# Mutating a nanobody against a bacterial DUF5615 domain-containing protein

Target sequence: MKLLFDHNLSPRLVDRLADMYPNSQHLFLISLDQADDLTVWEYARQSGFTVVTRDADFNELSILRGFPPKVIWIRYGNCSTRQIEEILRSHVEDIQAFDKNPDLGVLTLY

Starting nanobody, numbered sequentially along the chain: QVQLVESGGGMVQPGGSLRLSCAASGFTESIDFMSWVRRAPGKGPEWVSTISVRRGIKNYADSVKGRFTISRDNAKNTLYLQMNSLKPEDTALYYCAAHEYEPLKRHWGQGTQVTVSS

The two are predicted to dock like this:
Amino acid sequence: MKLLFDHNLSPRLVDRLADMYPNSQHLFLISLDQADDLTVWEYARQSGFTVVTRDADFNELSILRGFPPKVIWIRYGNCSTRQIEEILRSHVEDIQAFDKNPDLGVLTLY
Amino acid sequence: QVQLVESGGGMVQPGGSLRLSCAASGFTESIDFMSWVRRAPGKGPEWVSTISVRRGIKNYADSVKGRFTISRDNAKNTLYLQMNSLKPEDTALYYCAAHEYEPLKRHWGQGTQVTVSS
């Protein structure tokens, strides 16, 4: 499973989580940070990424467009990059089960 | 103040190899990642590969995995892209990029042309 981090998350997550989520990317690092959400959505679909975001916008796209791509929606309040890393590490079993579930397009972490 | 200068582009036949270089100057401690991005004629930018500065973690677009290798010489502040088994669809202007996090800022080189044709 590879993650695509939204621009409201730190690109350092790519490096910090490389042991658990290899081949992950960040919108800023692949020059999609100025692209509209639909362009990002289609890129994630075609490239096999699971989108990780703190905003409702990709959840709304999942409702309108379906999946793939799947979305991990982090709804924790103000979090440091370290706290986001810990959330993704501590939920790895839930994330893996979500990835395999053909009926779920959004996993909300709170 | 961050300057990136690409070199090593040229014309090559399909199946050939090229090595691109990107010499960096004015590099700051806030630069966390370096990337190669290409722009084919009539297309938008396409991300190719990224390397993390501190840990050397490498990532590749699916279209180049197994054929391209990104590397960096920390002592020289030089980024490389070894391109093997080149295809006509690899024809593009190749840009080097350096990424800062705080503030979130990207620096671009001028690009170097790669042309793959018979």

All structures and binding effects here are computed predictions that would need confirming by experiment.

## 1. Glu100Ile

With Glu100Ile, the nanobody was predicted to bind more loosely. The original glutamate, in the CDR3 loop, only grazed the target's Phe28, and the mutant could not be placed reliably on the target. So faint a contact did not explain the loss.

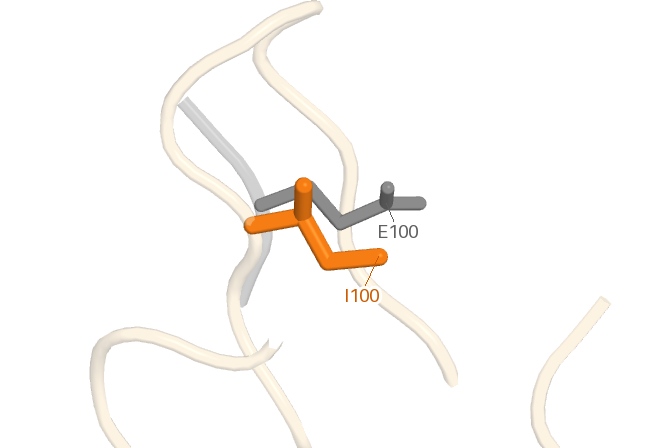
Glu100Ile, with the old side chain gray and the new one orange; target residues, blue in other close-ups, are too distant to appear. In every panel, a dashed line is a polar contact in that particular model; a bond that most other predictions lack is treated as absent in the text.

## 2. Tyr101Asp + Glu102Asp + Leu104Tyr

On this prediction, Tyr101Asp + Glu102Asp + Leu104Tyr would weaken binding. In CDR3, Tyr101 had rested against the target's Ser10, Pro11 and Arg12, and Leu104 against its Phe28, while the binder's Glu102 had no lasting partner. No dependable pose emerged. Losing a ring at 101 or crowding position 104 could have been responsible.

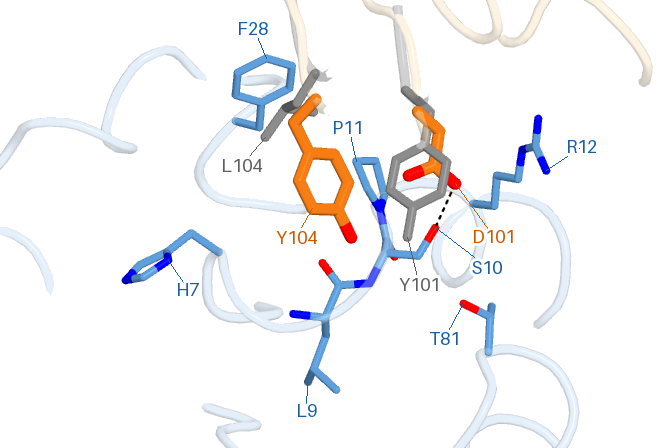
Tyr101Asp and Leu104Tyr near the target's Ser10, Pro11, Arg12 and Phe28.

## 3. Arg55His + Leu104Met + Lys105Trp

Grafting Arg55His + Leu104Met + Lys105Trp onto the current lead, still the starting nanobody, left its predicted grip about the same. In CDR2, His55 hydrogen-bonded to the target's Asp15, whose backbone the arginine had held. Met104 kept leucine's greasy contact with target Phe28 and also reached Pro11, while Trp105 skimmed Phe28 just as lysine had.

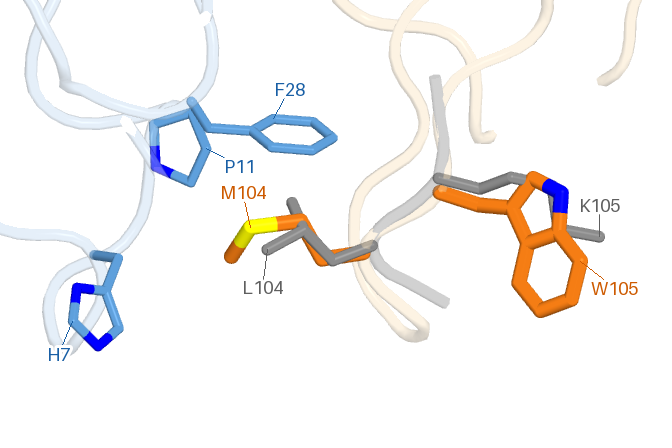
Leu104Met and Lys105Trp with the target's His7, Pro11 and Phe28.

## 4. Lys105Glu

The Lys105Glu mutant was predicted to bind much like the current lead. Both side chains only brushed the target's Phe28, which probably explains why this CDR3 position tolerated a charge reversal. The mutation was not kept.

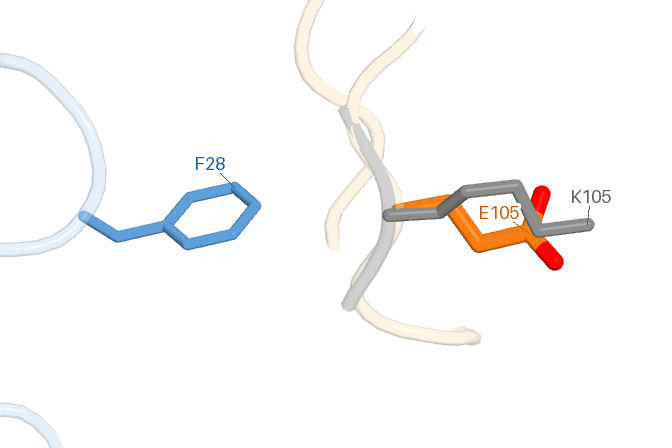
Lys105Glu beside the target's Phe28.

## 5. Arg106Phe

By this estimate, Arg106Phe would make binding far weaker. The CDR3 arginine had lain against the target's Phe28, hydrogen-bonded to its backbone and formed a salt bridge with Asp33 in a target loop. Phenylalanine can pack but offers neither a charge nor a side-chain hydrogen bond, a likely reason the mutant found no convincing fit.

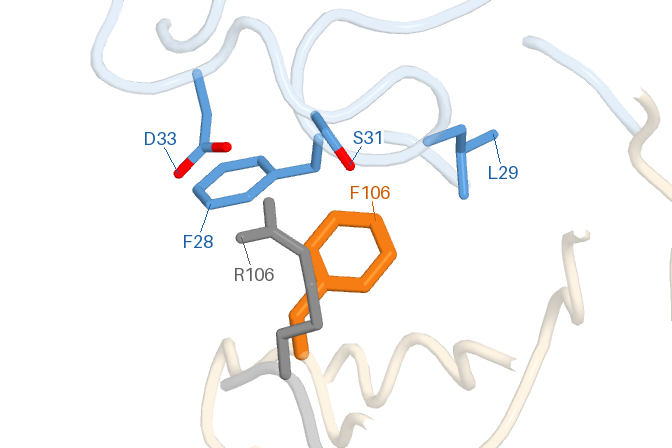
Arg106Phe with the target's Phe28, Leu29, Ser31 and Asp33.

## 6. Asp32Leu + Ser52Thr + Leu104Lys

Adding Asp32Leu + Ser52Thr + Leu104Lys greatly loosened the modelled grip and left the pose uncertain. Leucine could not supply the salt bridge from CDR1's Asp32 to the target's Arg12, and lysine put a charge where Leu104 had met target Phe28. Threonine added bulk where CDR2's Ser52 had hydrogen-bonded to target Asp15. Any of these might have hurt.

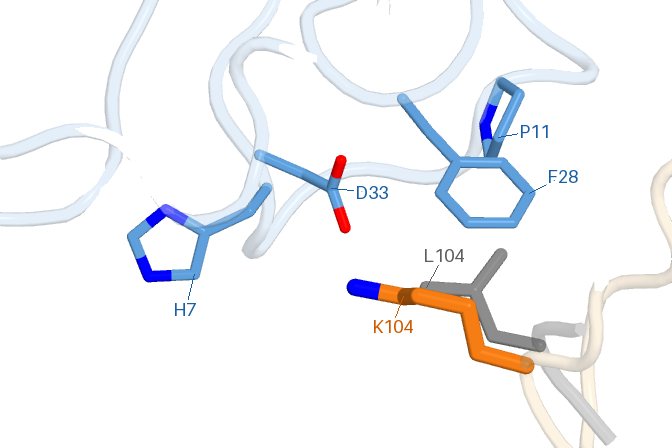
Leu104Lys with the target's His7, Pro11, Phe28 and Asp33.

## 7. Ile57Arg

With Ile57Arg, the nanobody was expected to bind more loosely. The CDR2 isoleucine had leaned on Ala18 in a target helix, and the mutant had no trustworthy placement. A long, charged side chain was probably a poor partner for alanine's methyl group.

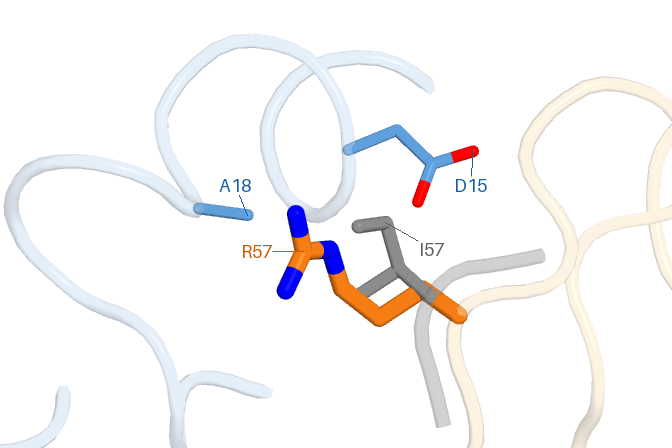
Ile57Arg near the target's Asp15 and Ala18.

## 8. Arg106Thr

The prediction for Arg106Thr was much weaker binding, with no settled pose. Short, neutral threonine could not reproduce arginine's salt bridge to the target's Asp33, and probably lacked the reach to hold the backbone of target Phe28.

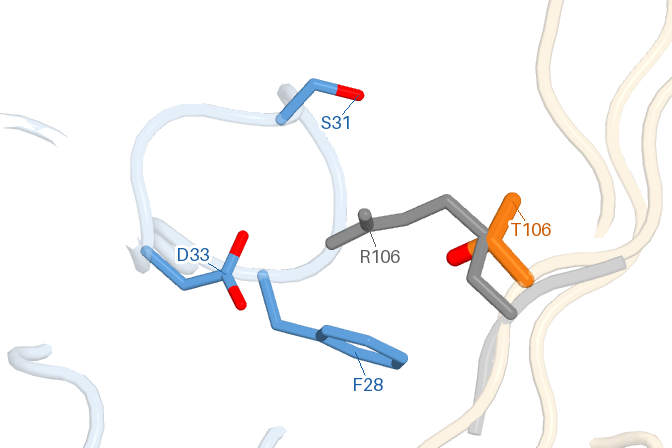
Arg106Thr with the target's Phe28, Ser31 and Asp33.

## 9. Ile57Val

Putting Ile57Val into the current lead improved its predicted grip. Valine, one carbon smaller, sat against the target's Ala18 just as isoleucine had. It may have fitted more comfortably, though the unchanged contact did not explain the gain. This mutant became the current lead.

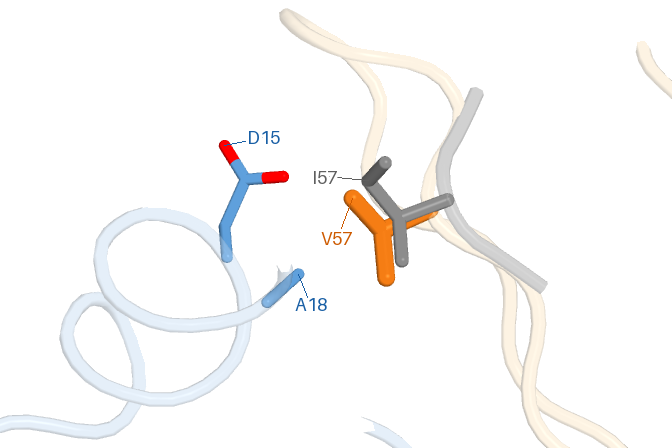
Ile57Val near the target's Asp15 and Ala18.

## 10. Phe33Met + Asn59Gln + Tyr101Gln

The Phe33Met + Asn59Gln + Tyr101Gln mutant was predicted to bind far more loosely and could not be positioned with confidence. In CDR1, Phe33 had covered the target's Pro11, Arg12, Val14, Asp15 and Leu29, while CDR2's Asn59 had only skirted the surface. Removing the rings at 33 and 101 together may have stripped too much packing from around target Pro11 and Arg12.

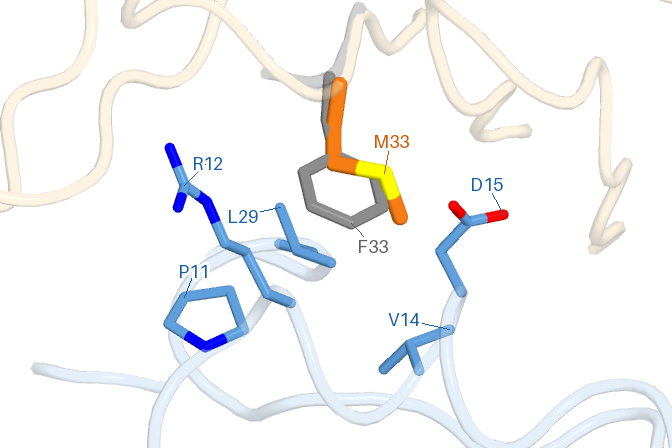
Phe33Met with the target's Pro11, Arg12, Val14, Asp15 and Leu29.

## 11. Arg55Tyr + Tyr101Gln + Lys105Leu

As modelled, Arg55Tyr + Tyr101Gln + Lys105Leu would weaken binding. Tyr55 still touched the target's Asp15 but lacked the salt bridge that arginine made in the current lead. Gln101 lost target Ser10, and Leu105 stayed peripheral. A new salt bridge from the binder's Glu102 to the target's Arg12 apparently did not compensate.

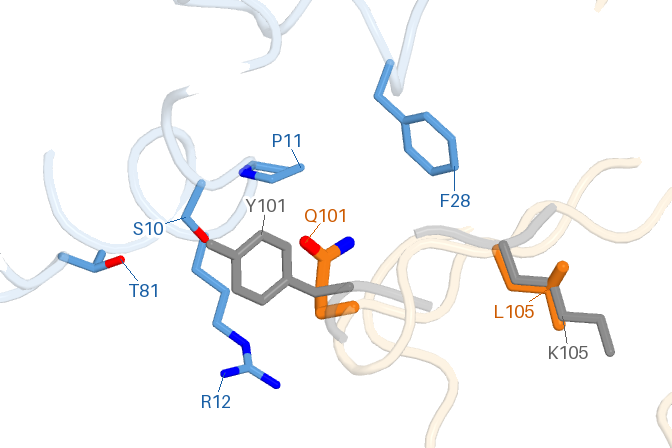
Tyr101Gln and Lys105Leu near the target's Ser10, Pro11, Arg12 and Phe28.

## 12. Arg106Thr

Grafting Arg106Thr onto the current lead, now carrying Val57, loosened its computed grip. This time there was a pose to inspect: threonine hardly reached the target's Phe28, and both the backbone hydrogen bond and the salt bridge to target Asp33 were gone. The binder's Phe33 also slipped off target Arg12.

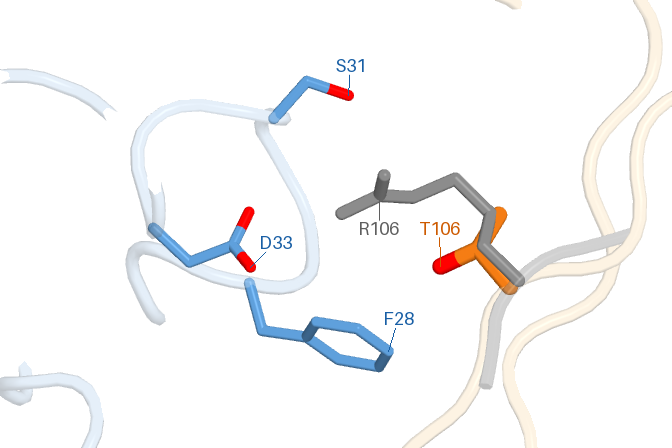
Arg106Thr beside the target's Phe28, Ser31 and Asp33.

## 13. Glu100Ile + Tyr101Leu + Lys105Glu

With Glu100Ile + Tyr101Leu + Lys105Glu, the nanobody was predicted to bind far more tightly, and this mutant became the current lead. Leu101 gave up the target's Ser10 but kept Pro11 and Arg12 and reached Phe28, which the binder's Ile100 and Glu105 only grazed. Elsewhere in the binder, Ser35 gained a hydrogen bond to the backbone of target Leu29, and Glu102 formed a salt bridge with target Arg12, although Phe33 lost its contact with that arginine.

Leucine spanning the target's nonpolar Pro11 and Phe28 is an appealing explanation, since Glu100Ile alone had hurt the starting nanobody and Lys105Glu had done little. But Tyr101Leu was not tried alone, so the gain belongs to the combination.

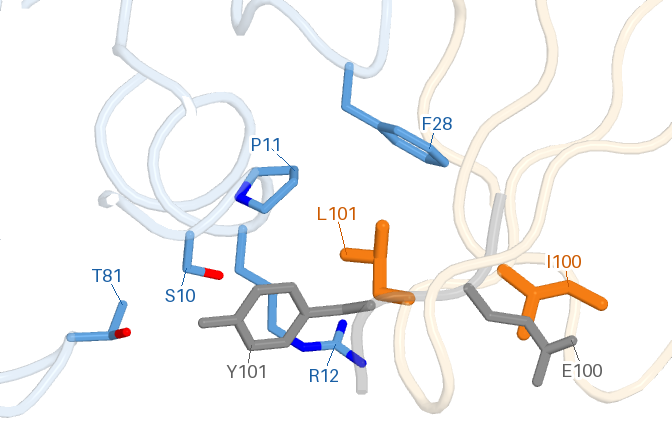
Tyr101Leu and Glu100Ile near the target's Ser10, Pro11, Arg12 and Phe28.

## 14. Phe33Trp

On this prediction, Phe33Trp would make binding weaker. Tryptophan kept phenylalanine's contacts with the target's Asp15 and Leu29 and added Val14, but the binder's Ser35 lost its hydrogen bond to target Leu29. The larger ring may have nudged the surfaces apart.

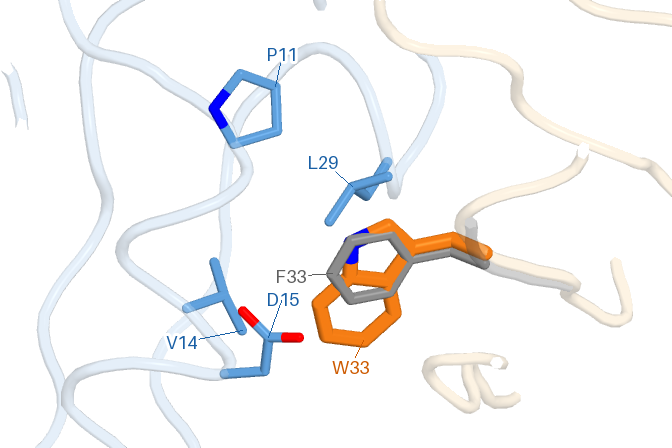
Phe33Trp with the target's Pro11, Val14, Asp15 and Leu29.

## 15. Ser52Lys + Arg55His + His99Trp

Adding Ser52Lys + Arg55His + His99Trp sharply loosened the predicted grip, leaving no credible pose. The binder's Ser52 and Arg55 had both held the target's Asp15, and CDR3's His99 had nestled against target Phe28 and Leu29. Because His55 had been tolerated in an earlier combination, extra bulk at 52 or 99 seemed the likelier cause.

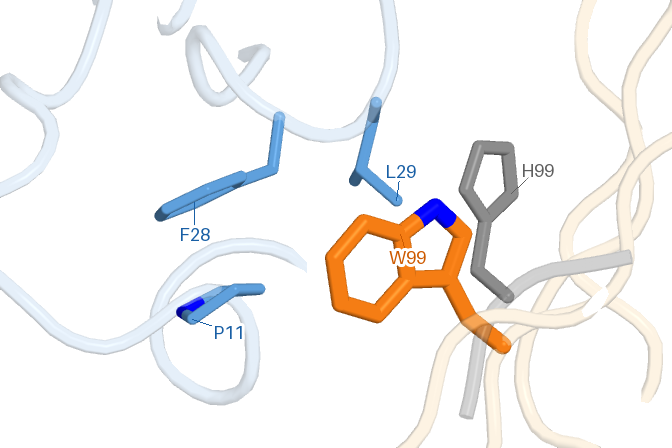
His99Trp with the target's Pro11, Phe28 and Leu29.

## 16. Phe33Arg + Ser52Met + Arg55His

The Phe33Arg + Ser52Met + Arg55His mutant was expected to bind far more loosely. Arg33 formed a salt bridge with the target's Asp15, but Met52 and His55 gave up CDR2's polar bonds to that residue. The binder's Asp32 lost its salt bridge to target Arg12 and ended up near the like-charged Asp15. Its Ser35 also let go of target Leu29, and its Trp47 of target Gln25. The new charge pair apparently could not offset this wider disruption.

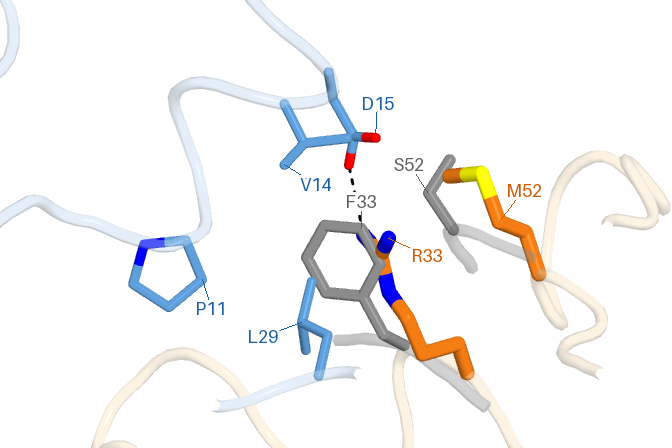
Phe33Arg and Ser52Met with the target's Pro11, Val14, Asp15 and Leu29.

## 17. Thr28Val + Lys58Ile + Arg106Pro

By this estimate, Thr28Val + Lys58Ile + Arg106Pro would weaken binding. Binder positions 28 and 58 had little or no contact before or after. Pro106 still lay against the target's Phe28, but without arginine's hydrogen bond and salt bridge, plausibly the main cost. The binder's Ser35 and Arg55 also lost their hydrogen bonds to the target's backbone.

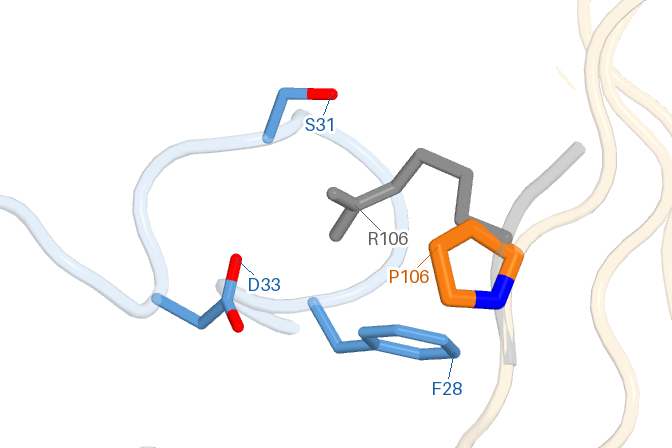
Arg106Pro with the target's Phe28, Ser31 and Asp33.

## 18. Ser52Thr + Arg55Thr + Val57Tyr

Grafting Ser52Thr + Arg55Thr + Val57Tyr onto the current lead loosened its modelled grip. At the target's Asp15, Thr52 lost serine's hydrogen bond, while Thr55 made a hydrogen bond but no salt bridge. Tyr57 stayed on target Ala18, and it and the binder's Asn59 gained hydrogen bonds to the target's backbone at Asn23 and Ser24, respectively. However, the binder's Phe33 left target Asp15 and its Glu102 lost the salt bridge to target Arg12, so the losses seemed to outweigh the gains.

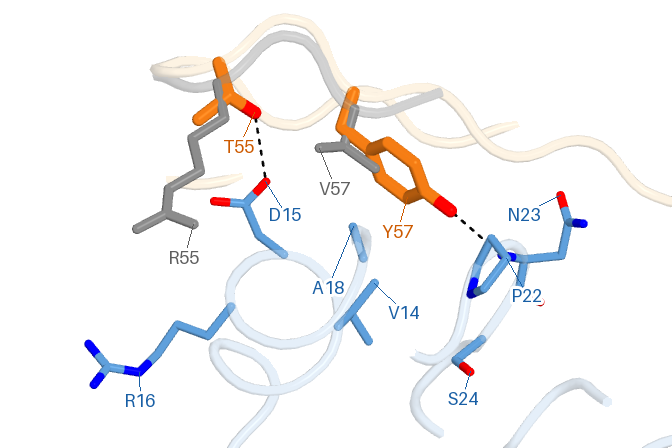
Val57Tyr and Arg55Thr near the target's Asp15, Ala18, Asn23 and Ser24.

## What this target wants from a binder

The best design was mutant 13, carrying Ile57Val + Glu100Ile + Tyr101Leu + Lys105Glu. It was predicted to bind far more tightly than the starting nanobody, with moderate confidence in the modelled interface.

Final sequence: QVQLVESGGGMVQPGGSLRLSCAASGFTESIDFMSWVRRAPGKGPEWVSTISVRRGVKNYADSVKGRFTISRDNAKNTLYLQMNSLKPEDTALYYCAAHILEPLERHWGQGTQVTVSS

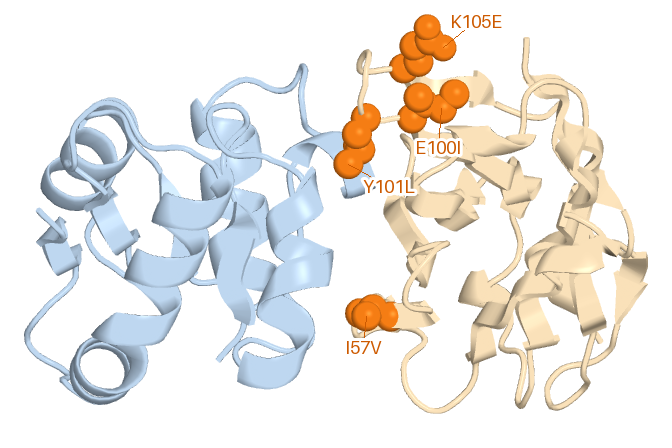
The whole final complex, with the target pale blue, the binder pale orange and the side chains that differ from the start as orange spheres.

The predictions favor surrounding the target's Pro11, Phe28 and Leu29 with moderately sized nonpolar or ring-shaped side chains, here Phe33, His99, Leu101 and Leu104, supported by Ser35's hydrogen bond to the target's backbone. They also favor a compact valine at 57 against target Ala18. The framework's Trp47 rested on target Gln25 and Ile30, but was never varied.

Around that packing, the models favor matched charges. The clearest case is the binder's Arg106, which joined target Asp33 and the Phe28 backbone; every mutant replacing it fared worse. Evidence from combinations supports a small hydrogen-bond donor at 52 and arginine at 55 facing target Asp15, and acidic residues at 32 and 102 facing target Arg12. Binder position 105 appears forgiving.

The predictions argue against removing the arginine at 106, enlarging 33 to tryptophan or placing arginine at 57, and more tentatively against bulk at 52 or 99 and short polar or charged replacements at 101 or lysine at 104. They favor adding contacts only where the existing polar bonds survive.